# Shaping a nanobody against holo-[acyl-carrier-protein] synthase

The target is holo-[acyl-carrier-protein] synthase, or possibly one domain of it, from an unclassified member of the Gemmatimonadota.

Target sequence: MGTIGVGIDVVPVERVQEMLDRHGDRVLKRLFTPGELARATDLAHQALHLAGRLAAKEAAYKALSADGADLGIGWQSIEVERLADGRPQLVLHGPALARFRALGASRCHVSLSHDGGVAAAIVLIE

Starting nanobody: QVQLVESGGGLVQVGGSLRLSCVVSGSISRSDNMGWYRQAPGKRREMVADIIFGDLTEYAGSVKGRFTISRDNAKKTSYLQMNNVKPEDTGVYYCRLSSLGTYWGQGTQVTVSS

Folding the sequences together gives this model.
Amino acid sequence: MGTIGVGIDVVPVERVQEMLDRHGDRVLKRLFTPGELARATDLAHQALHLAGRLAAKEAAYKALSADGADLGIGWQSIEVERLADGRPQLVLHGPALARFRALGASRCHVSLSHDGGVAAAIVLIE
Amino acid sequence: QVQLVESGGGLVQVGGSLRLSCVVSGSISRSDNMGWYRQAPGKRREMVADIIFGDLTEYAGSVKGRFTISRDNAKKTSYLQMNNVKPEDTGVYYCRLSSLGTYWGQGTQVTVSS
Repeated sequence: MGTIGVGIDVVPVERVQEMLDRHGDRVLKRLFTPGELARATDLAHQALHLAGRLAAKEAAYKALSADGADLGIGWQSIEVERLADGRPQLVLHGPALARFRALGASRCHVSLSHDGGVAAAIVLIE
Repeated sequence: QVQLVESGGGLVQVGGSLRLSCVVSGSISRSDNMGWYRQAPGKRREMVADIIFGDLTEYAGSVKGRFTISRDNAKKTSYLQMNNVKPEDTGVYYCRLSSLGTYWGQGTQVTVSS
């Protein structure tokens, strides 16, 4: 079975920091699950960690909507977890999971990186 | 390159309505922020409305309840619906896109008259 969808996104860390400074907890609760917020305990690098998660969520959205459809999939339907060894893993909920299944997909892969003030993520669905 | 083209500005009577549009020439993502700023003569450019990560909207206190920001990703367009306008809403309105860089439109004049 081949690749069903691929998505990539980049998020400047400074943009996330501005979001935190101007909008505080309200925006965090709209974009992240309680589990993701609970795991964001490194306040000194909070914007960096959140930028990576936002990039991963959007990359996943793009992979699920590769045909250009507006799926109405919210940010909280795509959750980013960390495995014990620190690697990221995606957990799909609600509309995102439903779309994943409708595509006949069985695996979702994610990779994150950051450098030069930018967080990047790629997601592949097969 | 990314270019922002604003339209819809002009003369509007107090209490009236006006809709501003901003079309983006490049690719955009839900993770890009879009916003509208304004500048009255002798004042600094101030935030009017923002859409953050395609989801959360924020407004300056002076326009909350009267203005609505929206975006259409298929059309690569941001809208500012201005209702019940007041004289203090007069100024040059600028579209802003925050992606890897920050981009501004040329500005469109809104003049509120009685």

In the starting design, the nanobody sits against a largely helical surface. Its CDR1 reaches target D9, R15, E58, Y61 and W75. Its CDR2 lies along the stretch from target M19 to L31, while CDR3 meets target V10, P12, R15 and V118.

Nothing here is measured: the structures are computed, and each outcome comes from comparing how favorably the modelled interfaces are rated. Every step mutates the working design, the best nanobody so far. Numbering is sequential along each chain, with no antibody scheme. Both chains have an R30 and an E58.

## Step 1: S31T

Binder S31 in CDR1 hydrogen-bonds to target D9, touches target E58 and bonds through its backbone to target R15. What does an added methyl group do?

Prediction: S31T is expected to enhance affinity and joins the working design. Threonine keeps those interactions and also meets target V11 and W75, which binder F53 stops touching. The methyl probably fills a small hydrophobic space while the hydroxyl still serves D9.

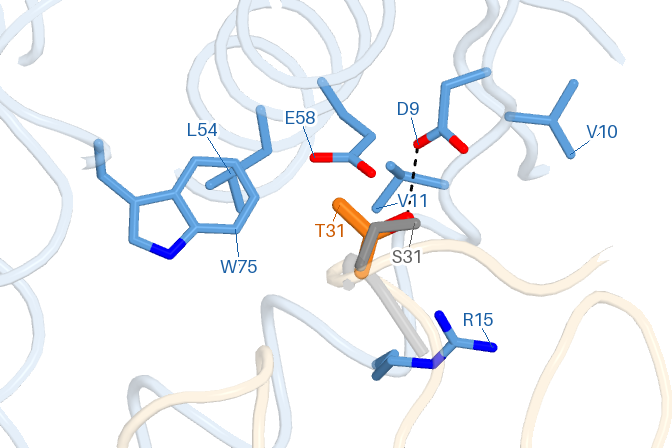
S31T among target D9, V11, R15, E58 and W75, with the old side chain gray, the new one orange and target residues blue. In every panel, a dashed line is a polar contact in that particular model; the discussion ignores those that don't recur across predictions.

## Step 2: E58L

Binder E58 in CDR2 now forms a salt bridge with target R22 and a hydrogen bond with target H23. How does leucine fare here?

Prediction: The mutant ranks far worse and is set aside. Leucine lies against target H23 and R26 but can make neither polar bond, and binder S29 loses its hold on target D9, E58 and K62. This arginine-rich patch seems to favor an acidic partner.

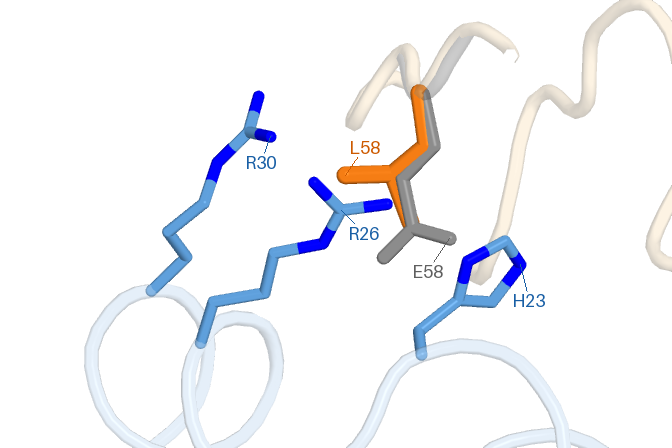
E58L near target H23, R26 and R30, with the old binder laid onto the new pose.

## Step 3: N33F

Binder N33 in CDR1 only grazes target R15. What happens with an aromatic ring in its place?

Prediction: N33F is predicted to be neutral, so asparagine stays. The ring rests against target R15, while binder S29 loses its hydrogen bond to target K62 and binder L56 leaves target H23. The gain and losses may cancel.

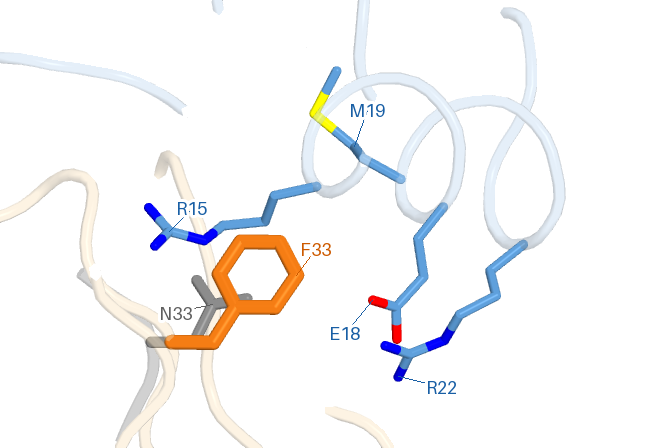
N33F beside target R15, E18, M19 and R22.

## Step 4: S99W

Binder S99 in CDR3 hydrogen-bonds to target R15 through its backbone. What follows from giving it the largest side chain?

Prediction: S99W is expected to reduce affinity sharply and is dropped. The mutant cannot be placed reliably on the target, so its contacts are unknown. One possibility is that tryptophan crowds a loop whose backbone must come close to R15.

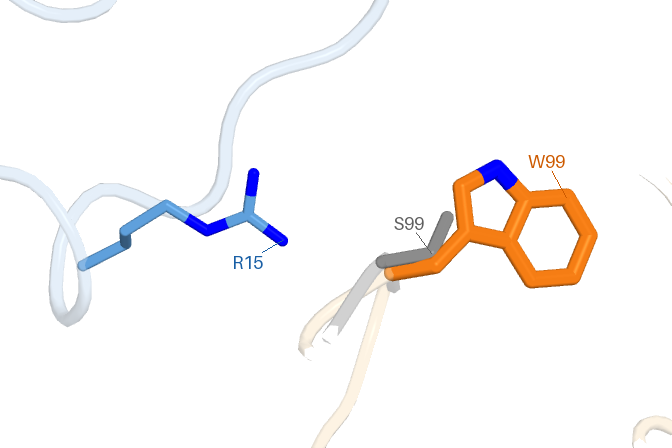
S99W and target R15.

## Step 5: G54D

Binder G54 in CDR2 makes no lasting contact with the target. Does an aspartate here matter?

Prediction: G54D is predicted to be beneficial and is carried forward alongside S31T. Aspartate has no lasting contact either, so the contacts do not explain the gain. It might restrain the loop or complement the arginines on this face from a distance.

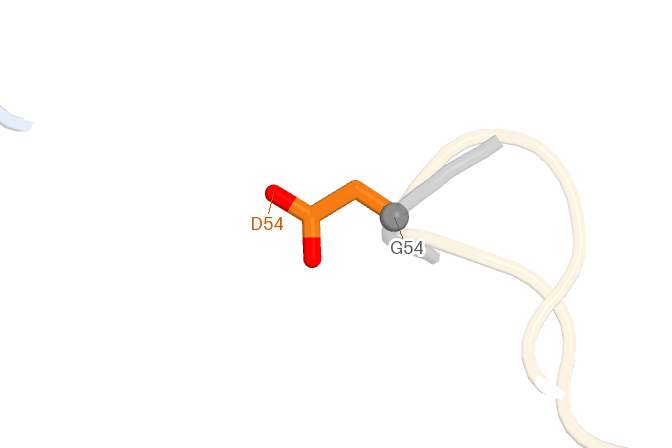
G54D, with no target residue near enough to draw.

## Step 6: T31Q

Binder T31 hydrogen-bonds to target D9 and R15 and nestles among target V11, L54, E58 and W75. How does a longer polar side chain compare?

Prediction: Glutamine ranks much worse, and threonine stays. No dependable binding arrangement emerges. Although glutamine can form hydrogen bonds, it is probably too long to reach D9 suitably from within this enclosed site.

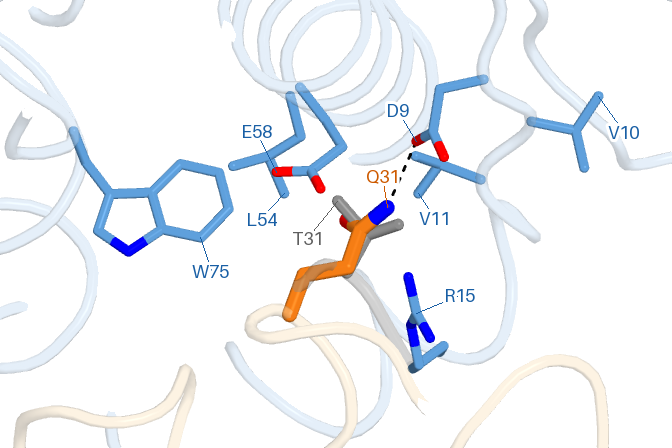
T31Q with target D9, V11, R15, L54, E58 and W75.

## Step 7: T31P

Binder T31 uses its hydroxyl for target D9 and its backbone for target R15. What is the effect of proline, which is compact and rigid?

Prediction: T31P is predicted to be very harmful and is discarded. Its placement is again uncertain. Proline has neither a hydroxyl nor a backbone NH, and it may distort CDR1, so small size alone appears insufficient.

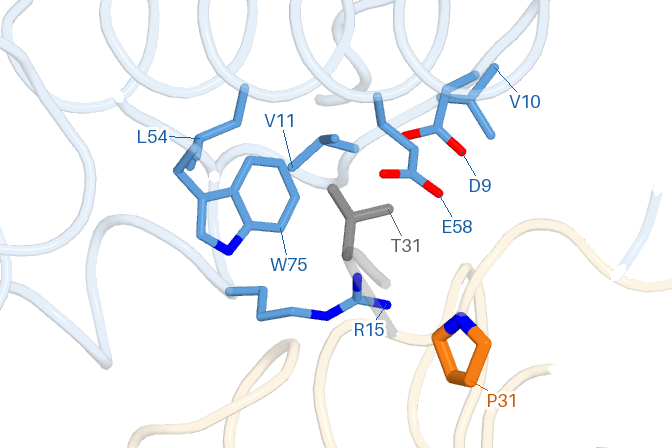
T31P laid onto the earlier pose, among target D9, V11, R15, L54, E58 and W75.

## Step 8: N33W

Binder N33 still just brushes target R15. What does tryptophan do in this spot?

Prediction: N33W is expected to reduce affinity and is not kept. The indole reaches target E18, M19 and R22, but binder I52 loses target M19 and binder S29 loses target K62. The new contacts seem to come at the expense of existing ones.

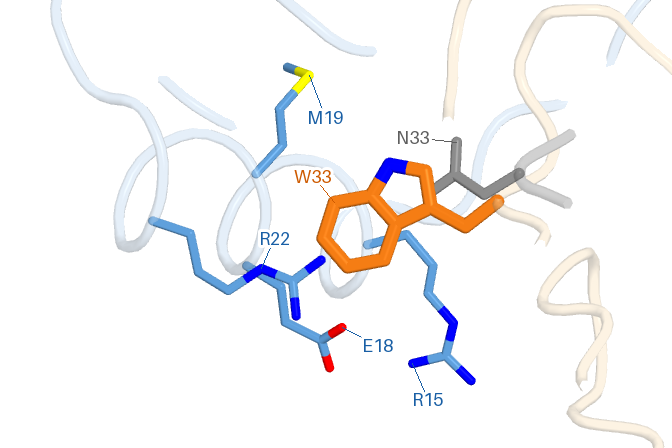
N33W beside target R15, E18, M19 and R22.

## Step 9: I52S

Binder I52 in CDR2 leans against target M19 and H23. How does a small polar residue perform there?

Prediction: The change is predicted to be deleterious, so isoleucine remains. Serine makes no persistent target contact, and although binder L56 picks up target M19, binder S29 and T31 both lose contacts. Isoleucine likely supplies a nonpolar surface that serine cannot replace.

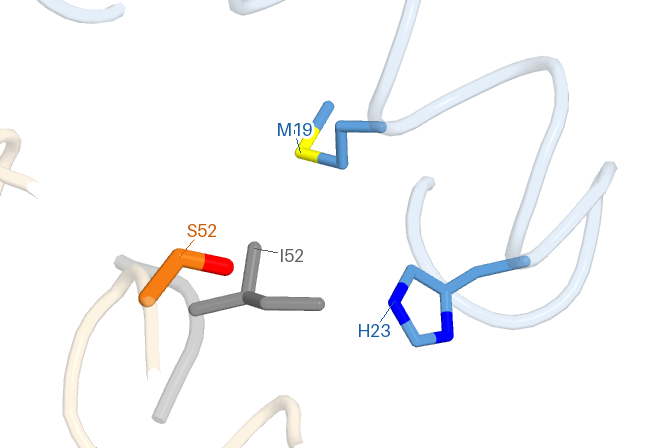
I52S next to target M19 and H23.

## Step 10: N33F

Binder N33 remains at the edge of target R15, but the working design has acquired G54D since step 3. What does phenylalanine do in this setting?

Prediction: This time N33F ranks far worse and is rejected. The nanobody shifts, the ring meets target E18, M19, R22 and H23, and binder S29 loses target D9, E58 and K62. Binder D50 gains a salt bridge to target R22 but also nears the like-charged target E18.

The contacts do not reveal why the background matters. Bulk here seems costly when it settles toward M19 and R22, as in step 8, and tolerable when it stays by R15.

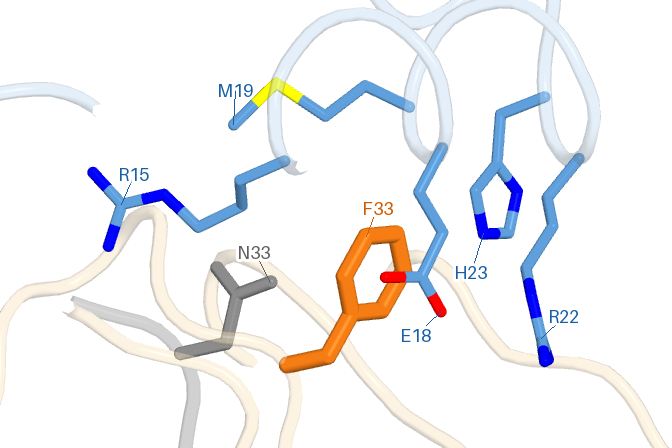
N33F with target R15, E18, M19, R22 and H23.

## Step 11: F53A

Binder F53 in CDR2 touches target R15, M19, L31 and L54, and its backbone hydrogen-bonds to target W75. What happens without the ring?

Prediction: F53A is predicted to be harmless but no better, so phenylalanine stays. Alanine keeps the backbone bond and touches target L31 and W75. Binder N33 picks up target M19 and binder D50 pairs with target R22, while some CDR1 contacts lapse. The retained bond and these adjustments may make the ring dispensable.

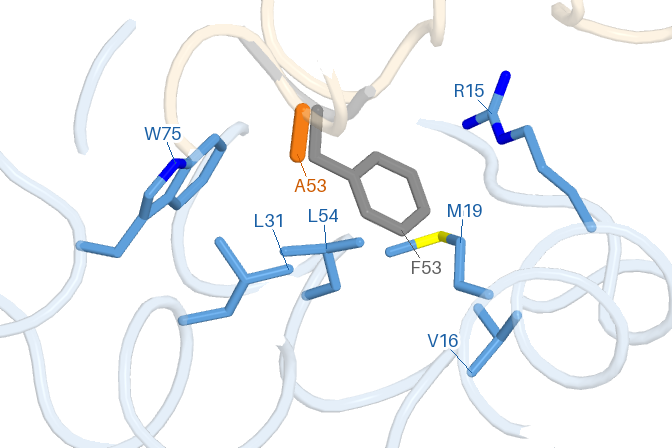
F53A among target R15, M19, L31, L54 and W75.

## Step 12: D55A

Binder D55 in CDR2 forms a salt bridge with target R30 and touches target L31. What is the result of trimming it to alanine?

Prediction: D55A is predicted to be helpful and enters the working design. The salt bridge gives way to a backbone hydrogen bond with target R30, which binder L56 now touches too. The smaller residue may let the loop sit closer, or relieve repulsion from the neighboring binder D54.

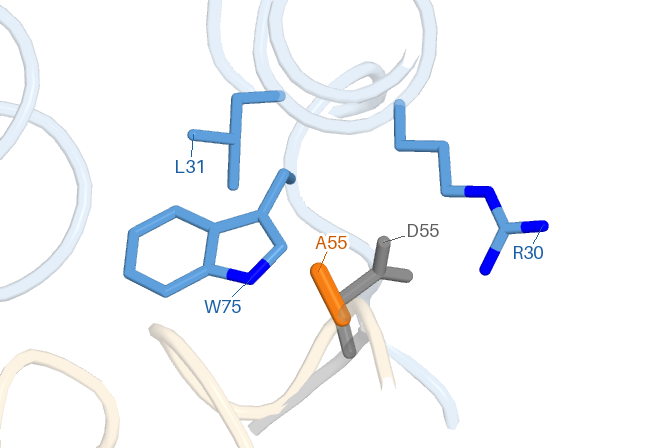
D55A near target R30, L31 and W75.

## Step 13: T31Y

Binder T31 still bonds to target D9 and R15, surrounded by target V11, L54, E58 and W75. How does a hydroxyl on an aromatic ring compare?

Prediction: A large drop in affinity is expected, and threonine is retained. Tyrosine lies along target D9, V11 and P12 and bonds to the backbone of target V10. It gives up the D9 hydrogen bond and the contacts with target L54, E58 and W75, which suggests that it cannot fit the space threonine fills.

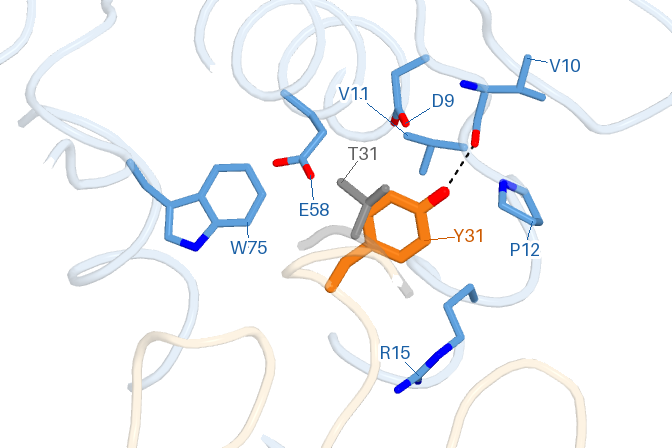
T31Y with target D9, V10, V11, P12, R15, E58 and W75.

## Step 14: L56F

Binder L56 in CDR2 lies across target H23, R26, V27 and R30. Does a larger hydrophobic residue change anything?

Prediction: L56F ranks about level with the working design, which keeps leucine. Phenylalanine touches the same residues. This surface apparently accepts either shape without rewarding the extra size.

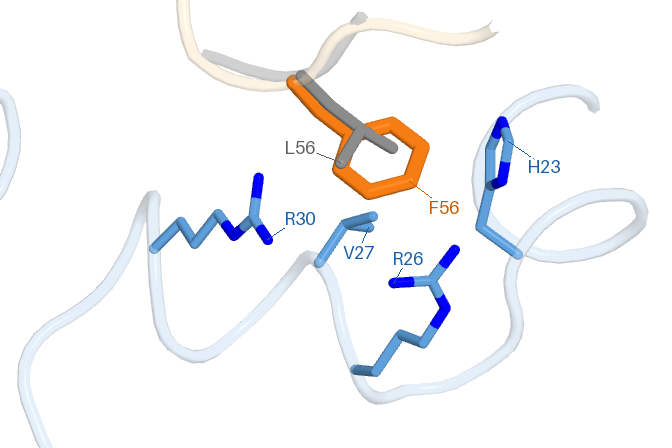
L56F against target H23, R26, V27 and R30.

## Step 15: I52N

Binder I52 continues to cover target M19 and H23. What about a polar residue of similar size?

Prediction: I52N is predicted to be strongly deleterious and is left out. The model finds no trustworthy position for the nanobody. Together with I52S, this suggests that the site needs nonpolar character as well as volume.

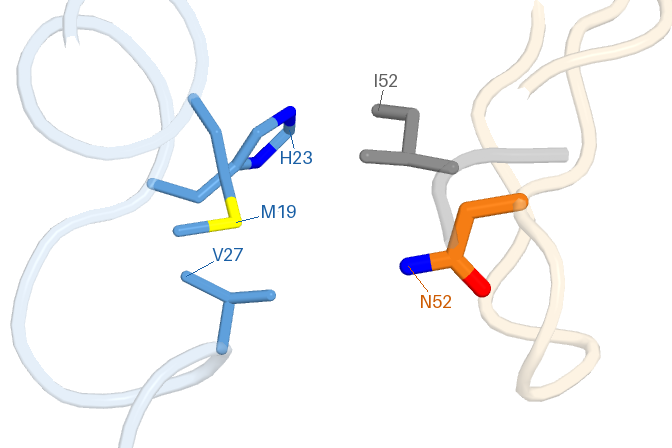
I52N laid onto the earlier pose, near target M19, H23 and V27.

## Step 16: F53Y

Binder F53 now touches target R15, V16, M19, L31 and L54 and keeps its backbone bond to target W75. What does a hydroxyl on the ring do?

Prediction: Little change in affinity is expected, and F53Y is not adopted. Tyrosine retains target M19, L31, L54 and the W75 bond, although binder T31 and S98 lose their backbone bonds to target R15. As with alanine, the preserved W75 bond may matter more than the side chain.

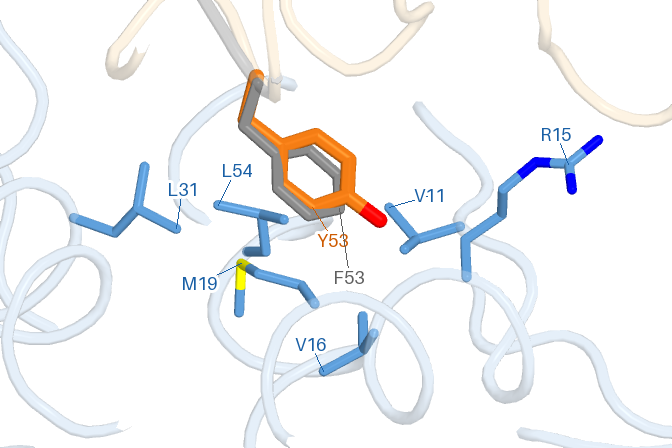
F53Y among target V11, R15, V16, M19, L31 and L54.

## What this target wants from a binder

The best design carries S31T + G54D + D55A. It ranks far better than the start, and its interface is modelled with confidence.

Final nanobody: QVQLVESGGGLVQVGGSLRLSCVVSGSISRTDNMGWYRQAPGKRREMVADIIFDALTEYAGSVKGRFTISRDNAKKTSYLQMNNVKPEDTGVYYCRLSSLGTYWGQGTQVTVSS

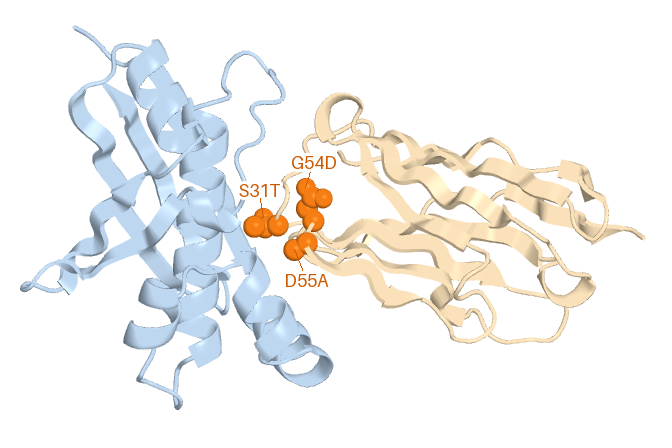
The whole final complex, with the target pale blue, the binder pale orange and the mutated side chains as orange spheres.

In CDR1, the predictions favor a small hydroxyl-bearing residue at binder position 31, ideally threonine, to bond with target D9 and fit against target V11 and W75. Beside it, binder S29 bonds to target D9 and K62, and binder R30 pairs with target E58, though neither was varied.

In CDR2, they favor nonpolar isoleucine at 52 against target M19 and H23, and glutamate at 58 for target R22 and H23. Aspartate is preferred to glycine at 54, and alanine to aspartate at 55 once D54 is present. Position 53 accepts alanine, phenylalanine or tyrosine, each keeping the backbone bond to target W75, and 56 accepts leucine or phenylalanine.

In CDR3, the backbones of binder S98 and S99 hold target R15, while the untested binder L100 covers target V10, P12 and V118.

The predictions argue against long, bulky or proline residues at binder position 31, polar residues at 52, leucine at 58 and tryptophan at 99. Aromatic residues at 33 are neutral at best, even though they add contacts.